# A Nanobody on a Bacterial DUF1330 Protein: Mutations at the Interface

The target is a DUF1330 domain-containing protein from bacteria, and the binder is a nanobody. Both chains are numbered sequentially from the first residue shown.

Target: MKKSNDKKGYWVAKANVNSPEKQQNYGKLAEAVLEKFKGKFLIRGGRQVTKEGEEYMRNVVVEFPSYKDAVDAYESKEYQDALKVLDGGAERLYAVVEGY

Starting nanobody: QVQLQESGGGLVQAGGSLRLSCAASGSTLEILIMGWYRQAPGKEREFVAAITDTGRAKYADSVKGRFTISRDNAKNTVYLQMNSLKPEDTAVYYCAVDLQGSYGFAYWGQGTQVTVSS

Backbone model:
């Protein structure tokens, strides 16, 4: 059993890309945010088979050192600016999740 | 890294059909998703269709029932069968691919022009 301060934080997302240009520009900005908050991709557009629910063509999981780091990264000015650049360029389900 | 070559565009009368092809080469990674985007004059590039390596497809609402996406995994080639074409389908059509580890559809070709006359 892990103590709470040992638990990682995660971005867990499904996405369909509407605008490749906006997605790429967002992605470059988002990578800088991951570097700042020590996020690491565990899943980045890997092979999938949808078993239940709506099909999303792309899955992403980013691991952060803690749940607080994952929340802070998402709420950071830098990431919120990246979301403005994304500007409807992808349809996303996006959650910040504490690891087990 | 990945080179994409679209073909099959042209001029067609409304109600007609065209079949686009796009071959992908140069990738050391499996191409998991292949798709088509289009850009009409003065507009942003928009999603048309995409297909996974297992054959599951997603379409933009504006083309459902008229366009069919398919792929040949052995040739790394994606196709777009466009039926019942309308003048509003006039655009440059771009093939795009998504690779594991990319930003998402980071690679696309130079495009092929489709012009639908009324």
């Amino acid at each position: 059993m892990k103590k709470s301060n040992d638990k990682k934080g995660y971005w867990v997302a499904k996405a369909n890309v509407n605008s490749p240009e906006k997605q790429q520009n967002y992605g470059k900005l988002a990578e800088a945010v991951l570097e700042k908050f020590k996020g690491k991709f565990l899943i980045r557009g890997g092979r999938q088979v949808t078993k239940e629910g709506e099909e999303y063509m792309r899955n992403v999981v980013v691991e952060f050192p803690s749940y607080k780091d994952a929340v802070d990264a998402y709420e950071s000015k830098e990431y919120q600016d990246a979301l403005k650049v994304l500007d409807g360029g992808a349809e996303r389900l996006y959650a910040v999740v504490e690891g087990y | 890294q990945v080179q994409l070559q679209e073909s099959g565009g042209g001029l067609v009368q409304a109600g007609g059909s065209l079949r686009l092809s796009c071959a992908a080469s140069g990738s050391t990674l499996e191409i998991l998703i292949m798709g088509w985007y289009r850009q009409a004059p003065g507009k942003e590039r928009e999603f048309v269709a995409a297909i996974t390596d297992t054959g599951r497809a997603k379409y933009a609402d504006s083309v459902k029932g008229r366009f069919t996406i398919s792929r040949d995994n052995a040739k790394n080639t994606v196709y777009l069968q466009m039926n019942s074409l309308k003048p509003e389908d006039t655009a440059v059509y771009y093939c795009a691919v998504d690779l594991q580890g990319s930003y998402g559809f980071a690679y696309w070709g130079q495009g092929t022009q489709v012009t639908v006359s009324s």

The structures are computed, and so are the binding changes, which come from a prediction model's scoring of each mutant's interface; nothing here has been measured.

The starting nanobody sits across a helix, a strand and a loop of the target. In CDR1, its Glu30 forms a salt bridge with target Arg47, Leu32 packs against Gly46 and Arg47, and Ile33 meets Met57. In CDR2, Asp53 also pairs with Arg47, Arg56 pairs with Glu55, and Lys58 lies on Asn16. CDR3 supplies much of the rest: Gln100 covers Gly45 and Gly46, the backbones of Gly101 and Ser102 hydrogen-bond to Arg44 and Arg58, and Tyr103 and Phe105 reach the helix, where Tyr103 bonds to Glu31. Framework residues add a border, with Glu44 facing Lys22, Arg45 facing Glu21, and Trp108 resting on Pro20.

Each mutant below is compared with the baseline, the best design so far.

## Gln100Thr with Gly101Leu

This CDR3 double mutant is predicted to weaken binding severely, so the baseline stands. In the baseline, Gln100 packs on target Gly45 and Gly46, while Gly101 pairs backbone to backbone with Arg44. Thr100 keeps no steady contact, and Leu101 retains only part of the bonding to Arg44. A likely reason is size: threonine is shorter than glutamine, and leucine brings bulk to a place where glycine has none. The two effects cannot be separated here.

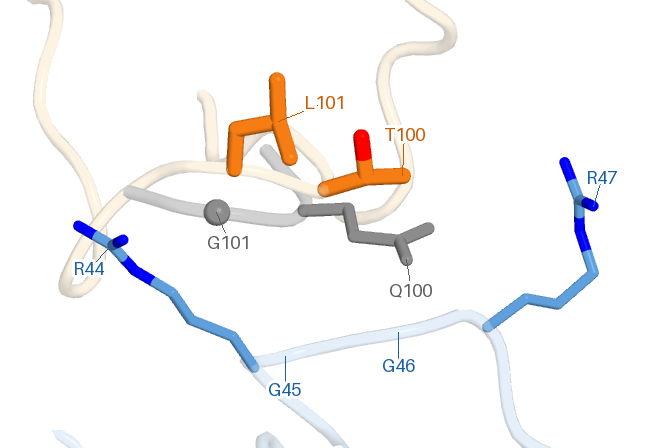
Gln100Thr and Gly101Leu near the target's Arg44, Gly45, Gly46 and Arg47, with old side chains in gray, new ones in orange and target residues in blue. Each close-up shows one of several predicted models, with close polar atoms joined by dashes; only those that persist from model to model count as bonds in the text.

## Arg56Gly with Ala57Thr

These neighboring CDR2 mutations are predicted to strengthen binding, and the pair enters the baseline. The result is surprising on charge alone, because Arg56 gives up its salt bridge with target Glu55 and Gly56 hardly contacts anything. The gains appear next door, where the binder's Thr54 now packs on Arg47 and Val49 and its side chain bonds to the backbone of Gln48. Perhaps the smaller residue at 56 lets the loop settle closer, though the share owed to each mutation is unknown.

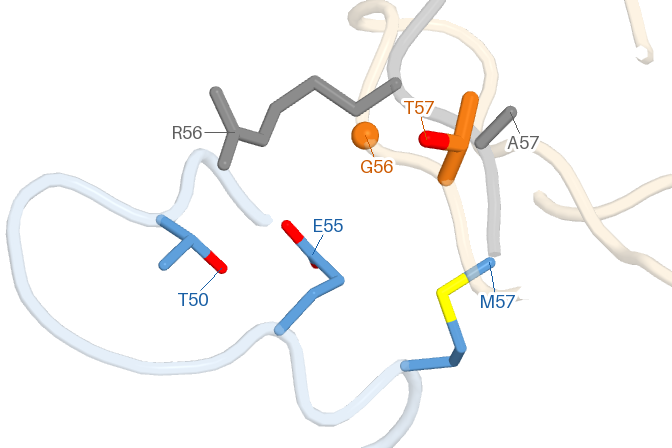
Arg56Gly and Ala57Thr near the target's Thr50, Glu55 and Met57.

## Leu32Asn with Gly104Tyr

Pairing a CDR1 mutation with one in CDR3, this mutant is expected to hurt binding, and it is set aside. Tyr104 gains a good deal, packing on target Val17, Pro20, Gln23 and Arg58. Its neighbors pay for it: Tyr103 loses a backbone bond to Gln23, and Phe105 loses its packing on Val17. Meanwhile Leu32 trades its packing on Gly46 and Arg47 for an asparagine side-chain bond to the backbone of Gly45. The bulk of Tyr104 may crowd CDR3, but either mutation could be responsible.

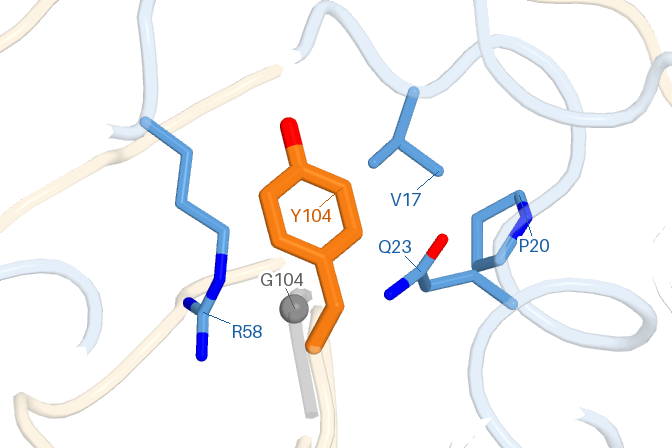
Gly104Tyr among the target's Val17, Pro20, Gln23 and Arg58.

## Thr57Leu with Ser102Asn

Binding is predicted to stay about the same, and the baseline is kept. Residue 57 in CDR2 only grazes target Glu55 with either side chain, and leucine adds a faint touch on Met57. In CDR3, residue 102 holds Arg58 through its own backbone, a bond that survives the change from serine to asparagine. Side chains that do little at the interface can probably be exchanged at little cost.

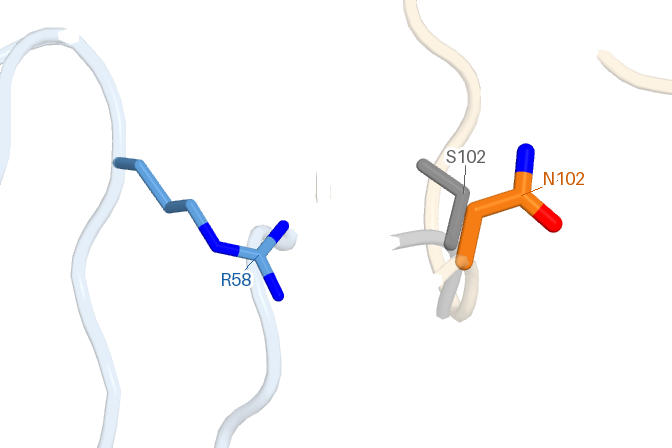
Ser102Asn beside the target's Arg58.

## Thr57Arg with Gly104Asp

This mutant, too, is predicted to bind about as well as the baseline, which does not change. Arg57 still makes only glancing contact, now with target Glu55 and Met57. Asp104 gains a hydrogen bond to Gln23, while Gly101 loses its backbone bonds to Arg44 and Gln100 no longer packs on Gly46. The polar gain may offset those losses, although the contacts alone do not settle the balance.

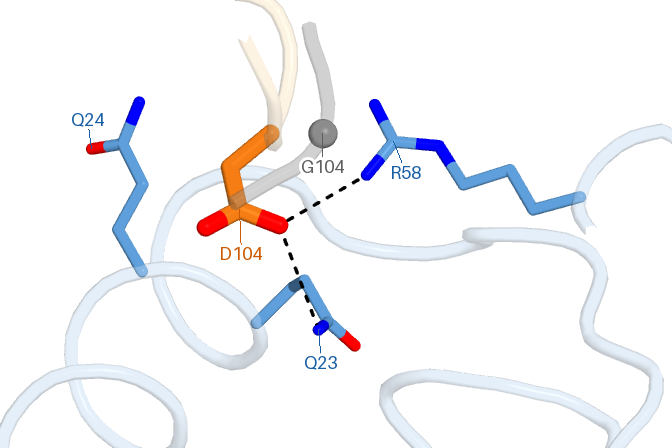
Gly104Asp near the target's Gln23, Gln24 and Arg58.

## Asp53Tyr with Thr57Asn

A large loss of binding is predicted for this CDR2 pair, and the baseline remains in place. Asp53 packs on target Arg47 and forms a salt bridge with it; Tyr53 finds no steady partner at all. Residue 57 brushes Glu55 before and after. The missing negative charge opposite Arg47 is the likeliest cause, since tyrosine cannot replace it, but the mutations were made together.

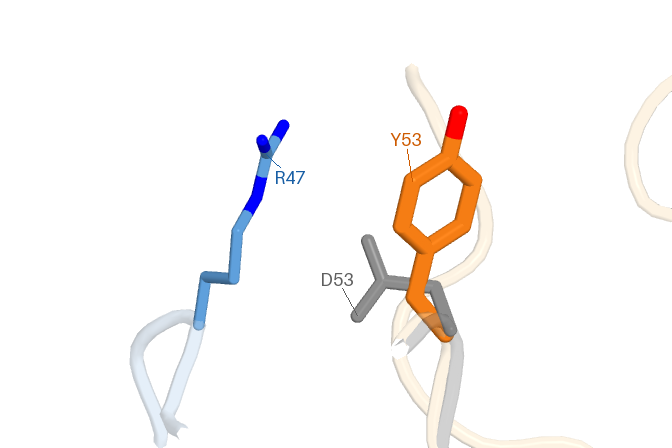
Asp53Tyr beside the target's Arg47.

## Gly56Asp

Changed alone, this CDR2 position is expected to hurt binding when it becomes aspartate, so Gly56 stays. The new side chain is not idle: it hydrogen-bonds to the backbone of target Thr50 and packs on Glu55, which glycine barely reached. Yet it also places a negative charge close to that same glutamate, and the repulsion plausibly outweighs the added contact.

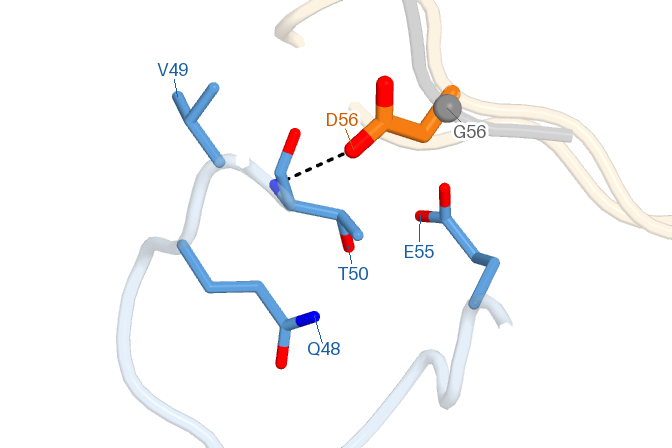
Gly56Asp near the target's Gln48, Val49, Thr50 and Glu55.

## Leu32Asn with Ser102Asp

This combination of CDR1 and CDR3 mutations is predicted to weaken binding, and it is not carried forward. Asp102 does what its charge suggests, adding a salt bridge with target Arg58. Asn32 bonds to the backbones of Gly45 and Gly46 but gives up leucine's packing on Gly46 and Arg47. Around them, Glu30 loses its salt bridge with Arg47, and Thr54 its packing there. Losing a greasy side chain at 32 may cost more than the new charge pair returns, though the pair leaves this open.

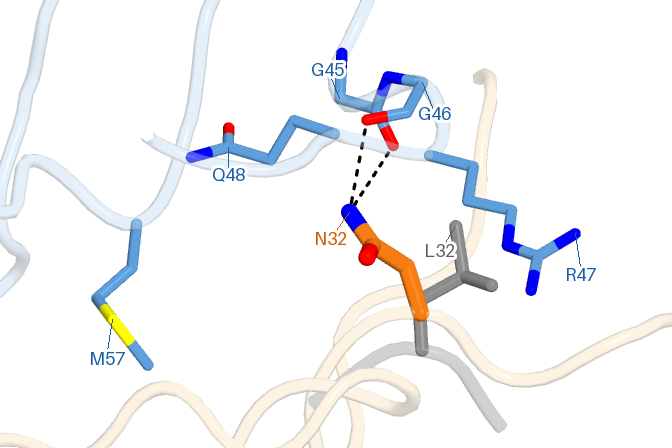
Leu32Asn near the target's Gly45, Gly46, Arg47, Gln48 and Met57.

## Ile51Met

Binding is predicted to be essentially unchanged, and Ile51 is retained. This CDR2 residue sits at the edge of the contact, where isoleucine and methionine alike only skim target Met57. Swapping one hydrophobic side chain for another of similar size probably alters little in such a spot.

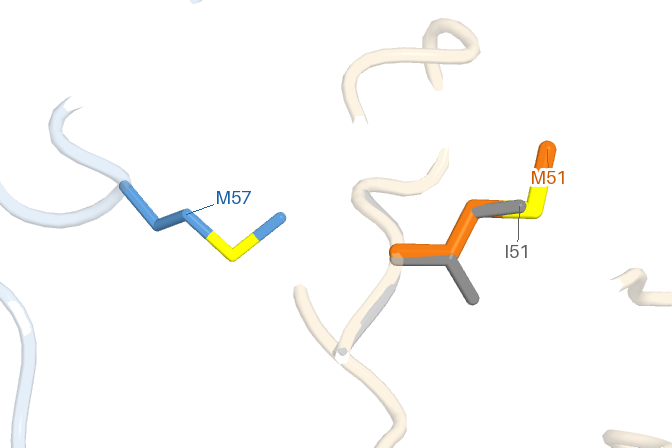
Ile51Met beside the target's Met57.

## Ala50Val with Asp53Phe

Binding is expected to drop sharply in this CDR2 double mutant, leaving the baseline as it was. Val50 still packs on target Met57, as alanine did. Phe53 still packs on Arg47 but cannot form the salt bridge that Asp53 made. As with tyrosine at this position, an aromatic ring seems a poor substitute for a negative charge, although Ala50Val may contribute.

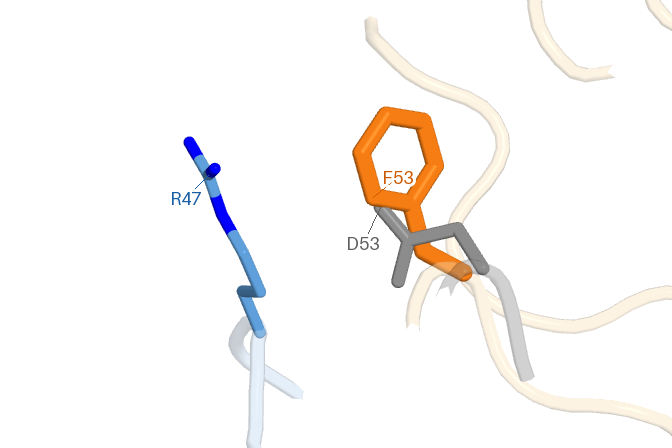
Asp53Phe beside the target's Arg47.

## Lys58Arg with Phe105Pro

Together, these CDR2 and CDR3 mutations are predicted to strengthen binding, and both join the baseline. Lys58 packs on target Asn16 and Met57 and pairs with Glu54. Arg58 drops that charge pair but hydrogen-bonds to Asn16, Asn18 and the backbone of Val17. Pro105 keeps only the packing on Pro20, losing Phe105's contact with Val17 and its backbone bond to Gln24. Arginine's capacity for several hydrogen bonds may explain the gain; what the proline contributes is unclear.

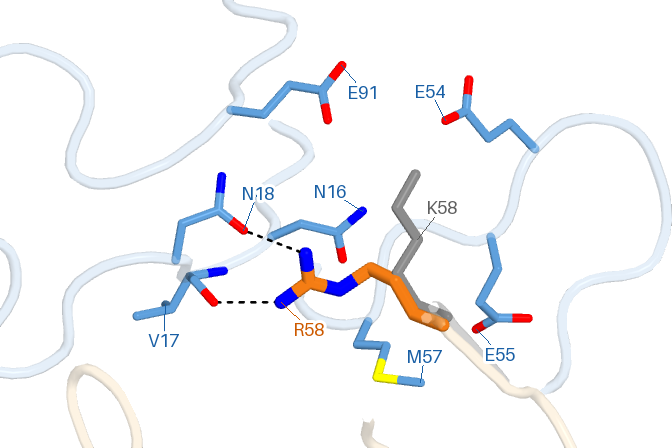
Lys58Arg among target residues including Asn16, Val17, Asn18, Glu54 and Met57.

## Tyr103Arg

This single CDR3 mutation is predicted to strengthen binding, and Arg103 becomes part of the baseline. Tyr103 hydrogen-bonds to target Glu31 and to the backbone of Gly27. Arg103 replaces the bond to Glu31 with a salt bridge, packs on Gly27 and Lys28, and keeps the backbone bond to Gln23. It also lies near two like charges, Lys28 and Arg44, so the attraction to Glu31 presumably outweighs that repulsion.

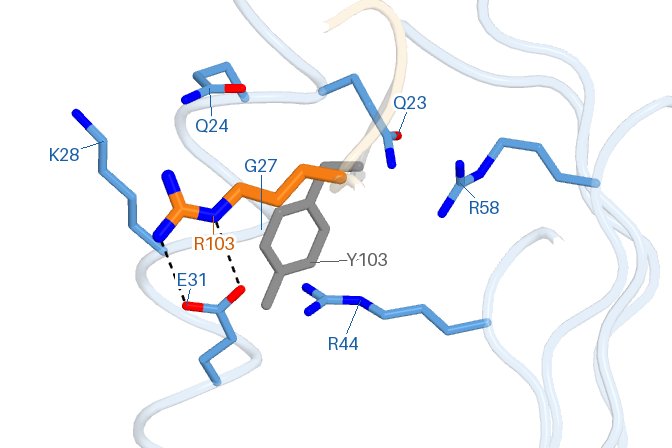
Tyr103Arg among target residues including Gln23, Gly27, Lys28, Glu31 and Arg44.

## Leu32Asn with Arg103Tyr

Returning residue 103 to tyrosine while changing Leu32 is predicted to weaken binding severely, and the baseline is kept. Tyr103 packs on target Arg44 and retains the backbone bond to Gln23, but its link to Glu31 is gone. Asn32 again exchanges packing on Gly46 and Arg47 for bonds to the backbones of Gly45 and Gly46. Losing the positive charge opposite Glu31 is one plausible cause, with the loss of leucine another.

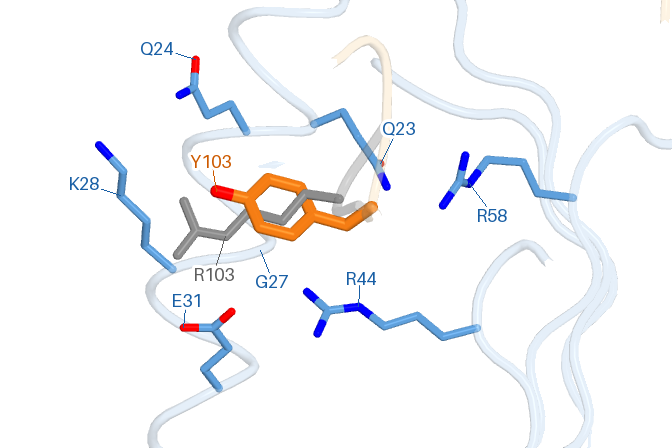
Arg103Tyr among target residues including Gln23, Lys28, Glu31 and Arg44.

## Thr54Asp

Little change in binding is predicted for this CDR2 mutant, and Thr54 remains. Threonine's side chain bonds to the backbone of target Gln48 and packs on Val49; aspartate keeps only the packing. The lost hydrogen bond therefore seems to matter little, perhaps because the contact with Val49 persists.

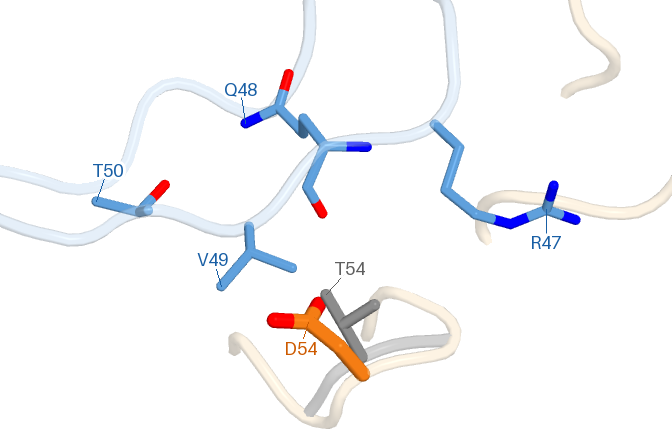
Thr54Asp near the target's Arg47, Gln48, Val49 and Thr50.

## Asp53Leu with Gly56Leu

This CDR2 pair is expected to hurt binding, and neither leucine is adopted. Leu53 scarcely meets target Arg47, where Asp53 had both packing and a salt bridge. Leu56 gains packing on Glu55, but Thr54 loses its contacts with Gln48 and Val49, and Ala50 its packing on Met57. An uncharged side chain opposite Arg47 is a likely part of the problem, with Leu56 a possible accomplice.

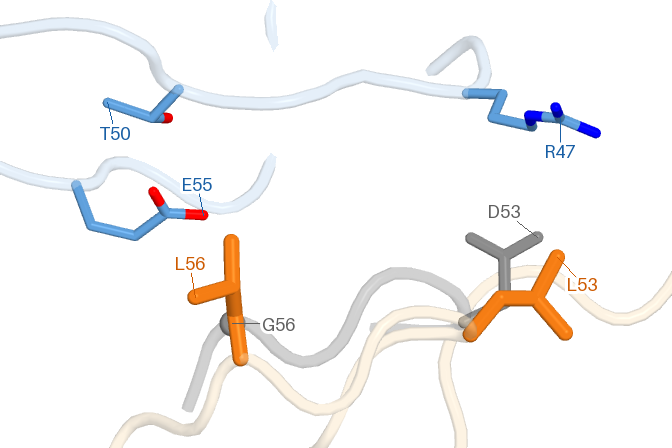
Asp53Leu and Gly56Leu near the target's Arg47, Thr50 and Glu55.

## Thr54Gln

Here the prediction is for binding close to the baseline's, which goes forward unaltered. Gln54 loses threonine's bond to the backbone of target Gln48, keeps the packing on Val49 and adds packing on Arg47. The longer side chain probably compensates for what it gives up.

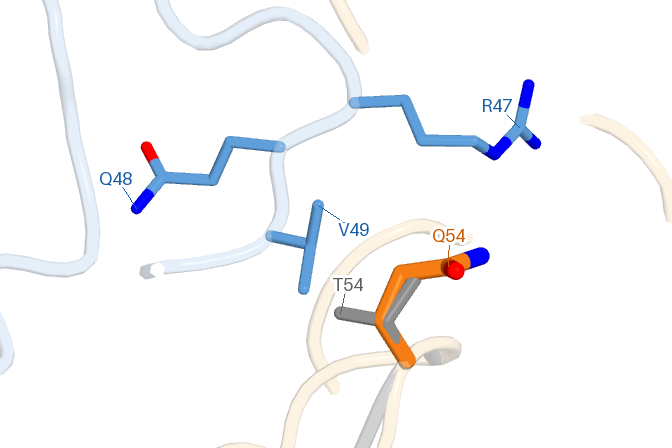
Thr54Gln near the target's Arg47, Gln48 and Val49.

## Gly101Val

Tested by itself, this CDR3 mutation is predicted to weaken binding, and Gly101 is kept. Glycine's backbone makes paired hydrogen bonds with target Arg44; valine leaves only a slight touch. The backbone pairing between the binder's Phe47 and Asn18 is lost as well. The added bulk probably prevents the close approach that glycine allows.

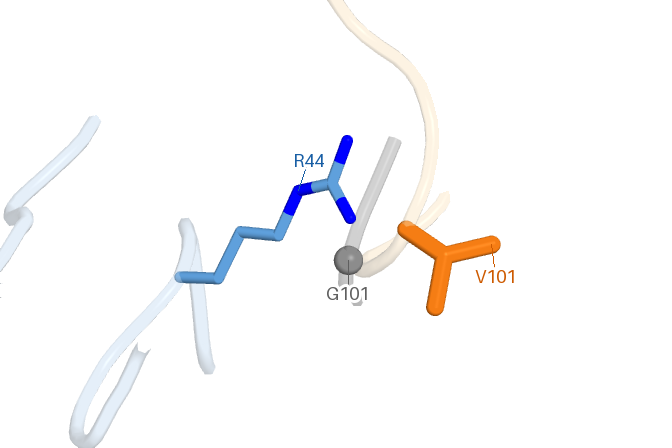
Gly101Val beside the target's Arg44.

## Thr57Leu with Ser102Gly

Binding is predicted to hold about level, and the baseline stays. Leu57 makes the same light contacts with target Glu55 and Met57 as threonine. Gly102 preserves the backbone bond to the target's Arg58, which never depended on serine's side chain. The binder's own Arg58 loses a bond to Asn16, apparently without much consequence.

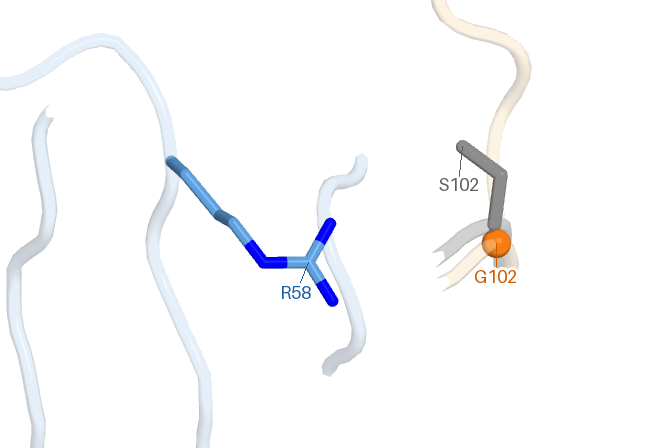
Ser102Gly beside the target's Arg58.

## Thr54Glu with Arg103Lys

This CDR2 and CDR3 pair is predicted to weaken binding, so Thr54 and Arg103 both remain. Lys103 keeps the salt bridge with target Glu31 and the backbone bond to Gln23. Glu54 packs on Arg47 and Val49 but loses threonine's bond to Gln48, and Ala50 no longer packs on Met57. With the main charge pair intact, the contacts do not clearly explain the decline.

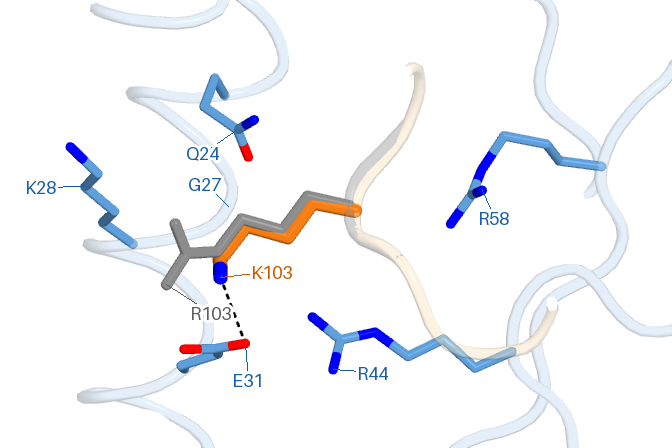
Arg103Lys among target residues including Gly27, Lys28, Glu31 and Arg44.

## The Final Design

The overall best design carries Arg56Gly, Ala57Thr, Lys58Arg, Tyr103Arg and Phe105Pro, and is predicted to bind far more strongly than the starting nanobody.

Final nanobody: QVQLQESGGGLVQAGGSLRLSCAASGSTLEILIMGWYRQAPGKEREFVAAITDTGGTRYADSVKGRFTISRDNAKNTVYLQMNSLKPEDTAVYYCAVDLQGSRGPAYWGQGTQVTVSS

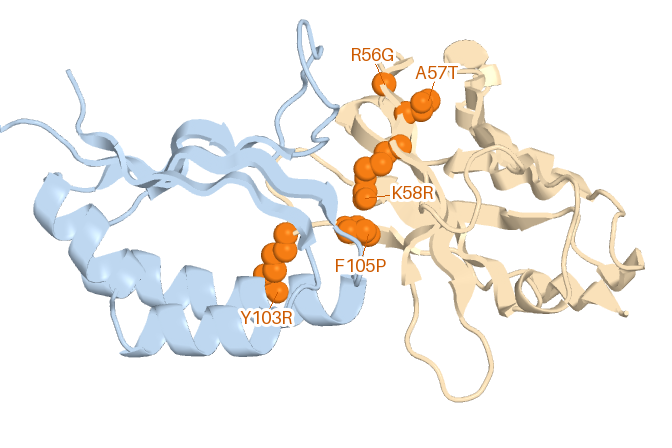
The whole final complex, with the target in pale blue, the binder in pale orange and the side chains that differ from the start as orange spheres.

## What This Target Wants from a Binder

The predictions favor charge placed with care. Opposite target Arg47, position 53 should stay aspartate: tyrosine, phenylalanine and leucine all accompany losses, though always beside a second mutation. Opposite Glu31, position 103 favors arginine over tyrosine, a preference shown by a single mutation; lysine remains uncertain because it was tried only with Thr54Glu.

Position 101 calls for glycine, so that the backbone can pair with Arg44. Valine alone weakens predicted binding, and leucine does so in company. Position 56 also favors glycine over aspartate, which brings a like charge to Glu55. At 58, arginine suits the polar surface around Asn16 and Asn18, although its benefit is not separated from that of Pro105.

Leucine at 32 looks worth keeping for its packing on Gly46 and Arg47, since every mutant with asparagine there fares worse, always alongside another change. Positions 51, 54, 57 and 102 appear more tolerant: several substitutions leave predicted binding level, and 102 works through its backbone. The main things to avoid are bulk at 101, a negative charge at 56 and the loss of the negative charge at 53.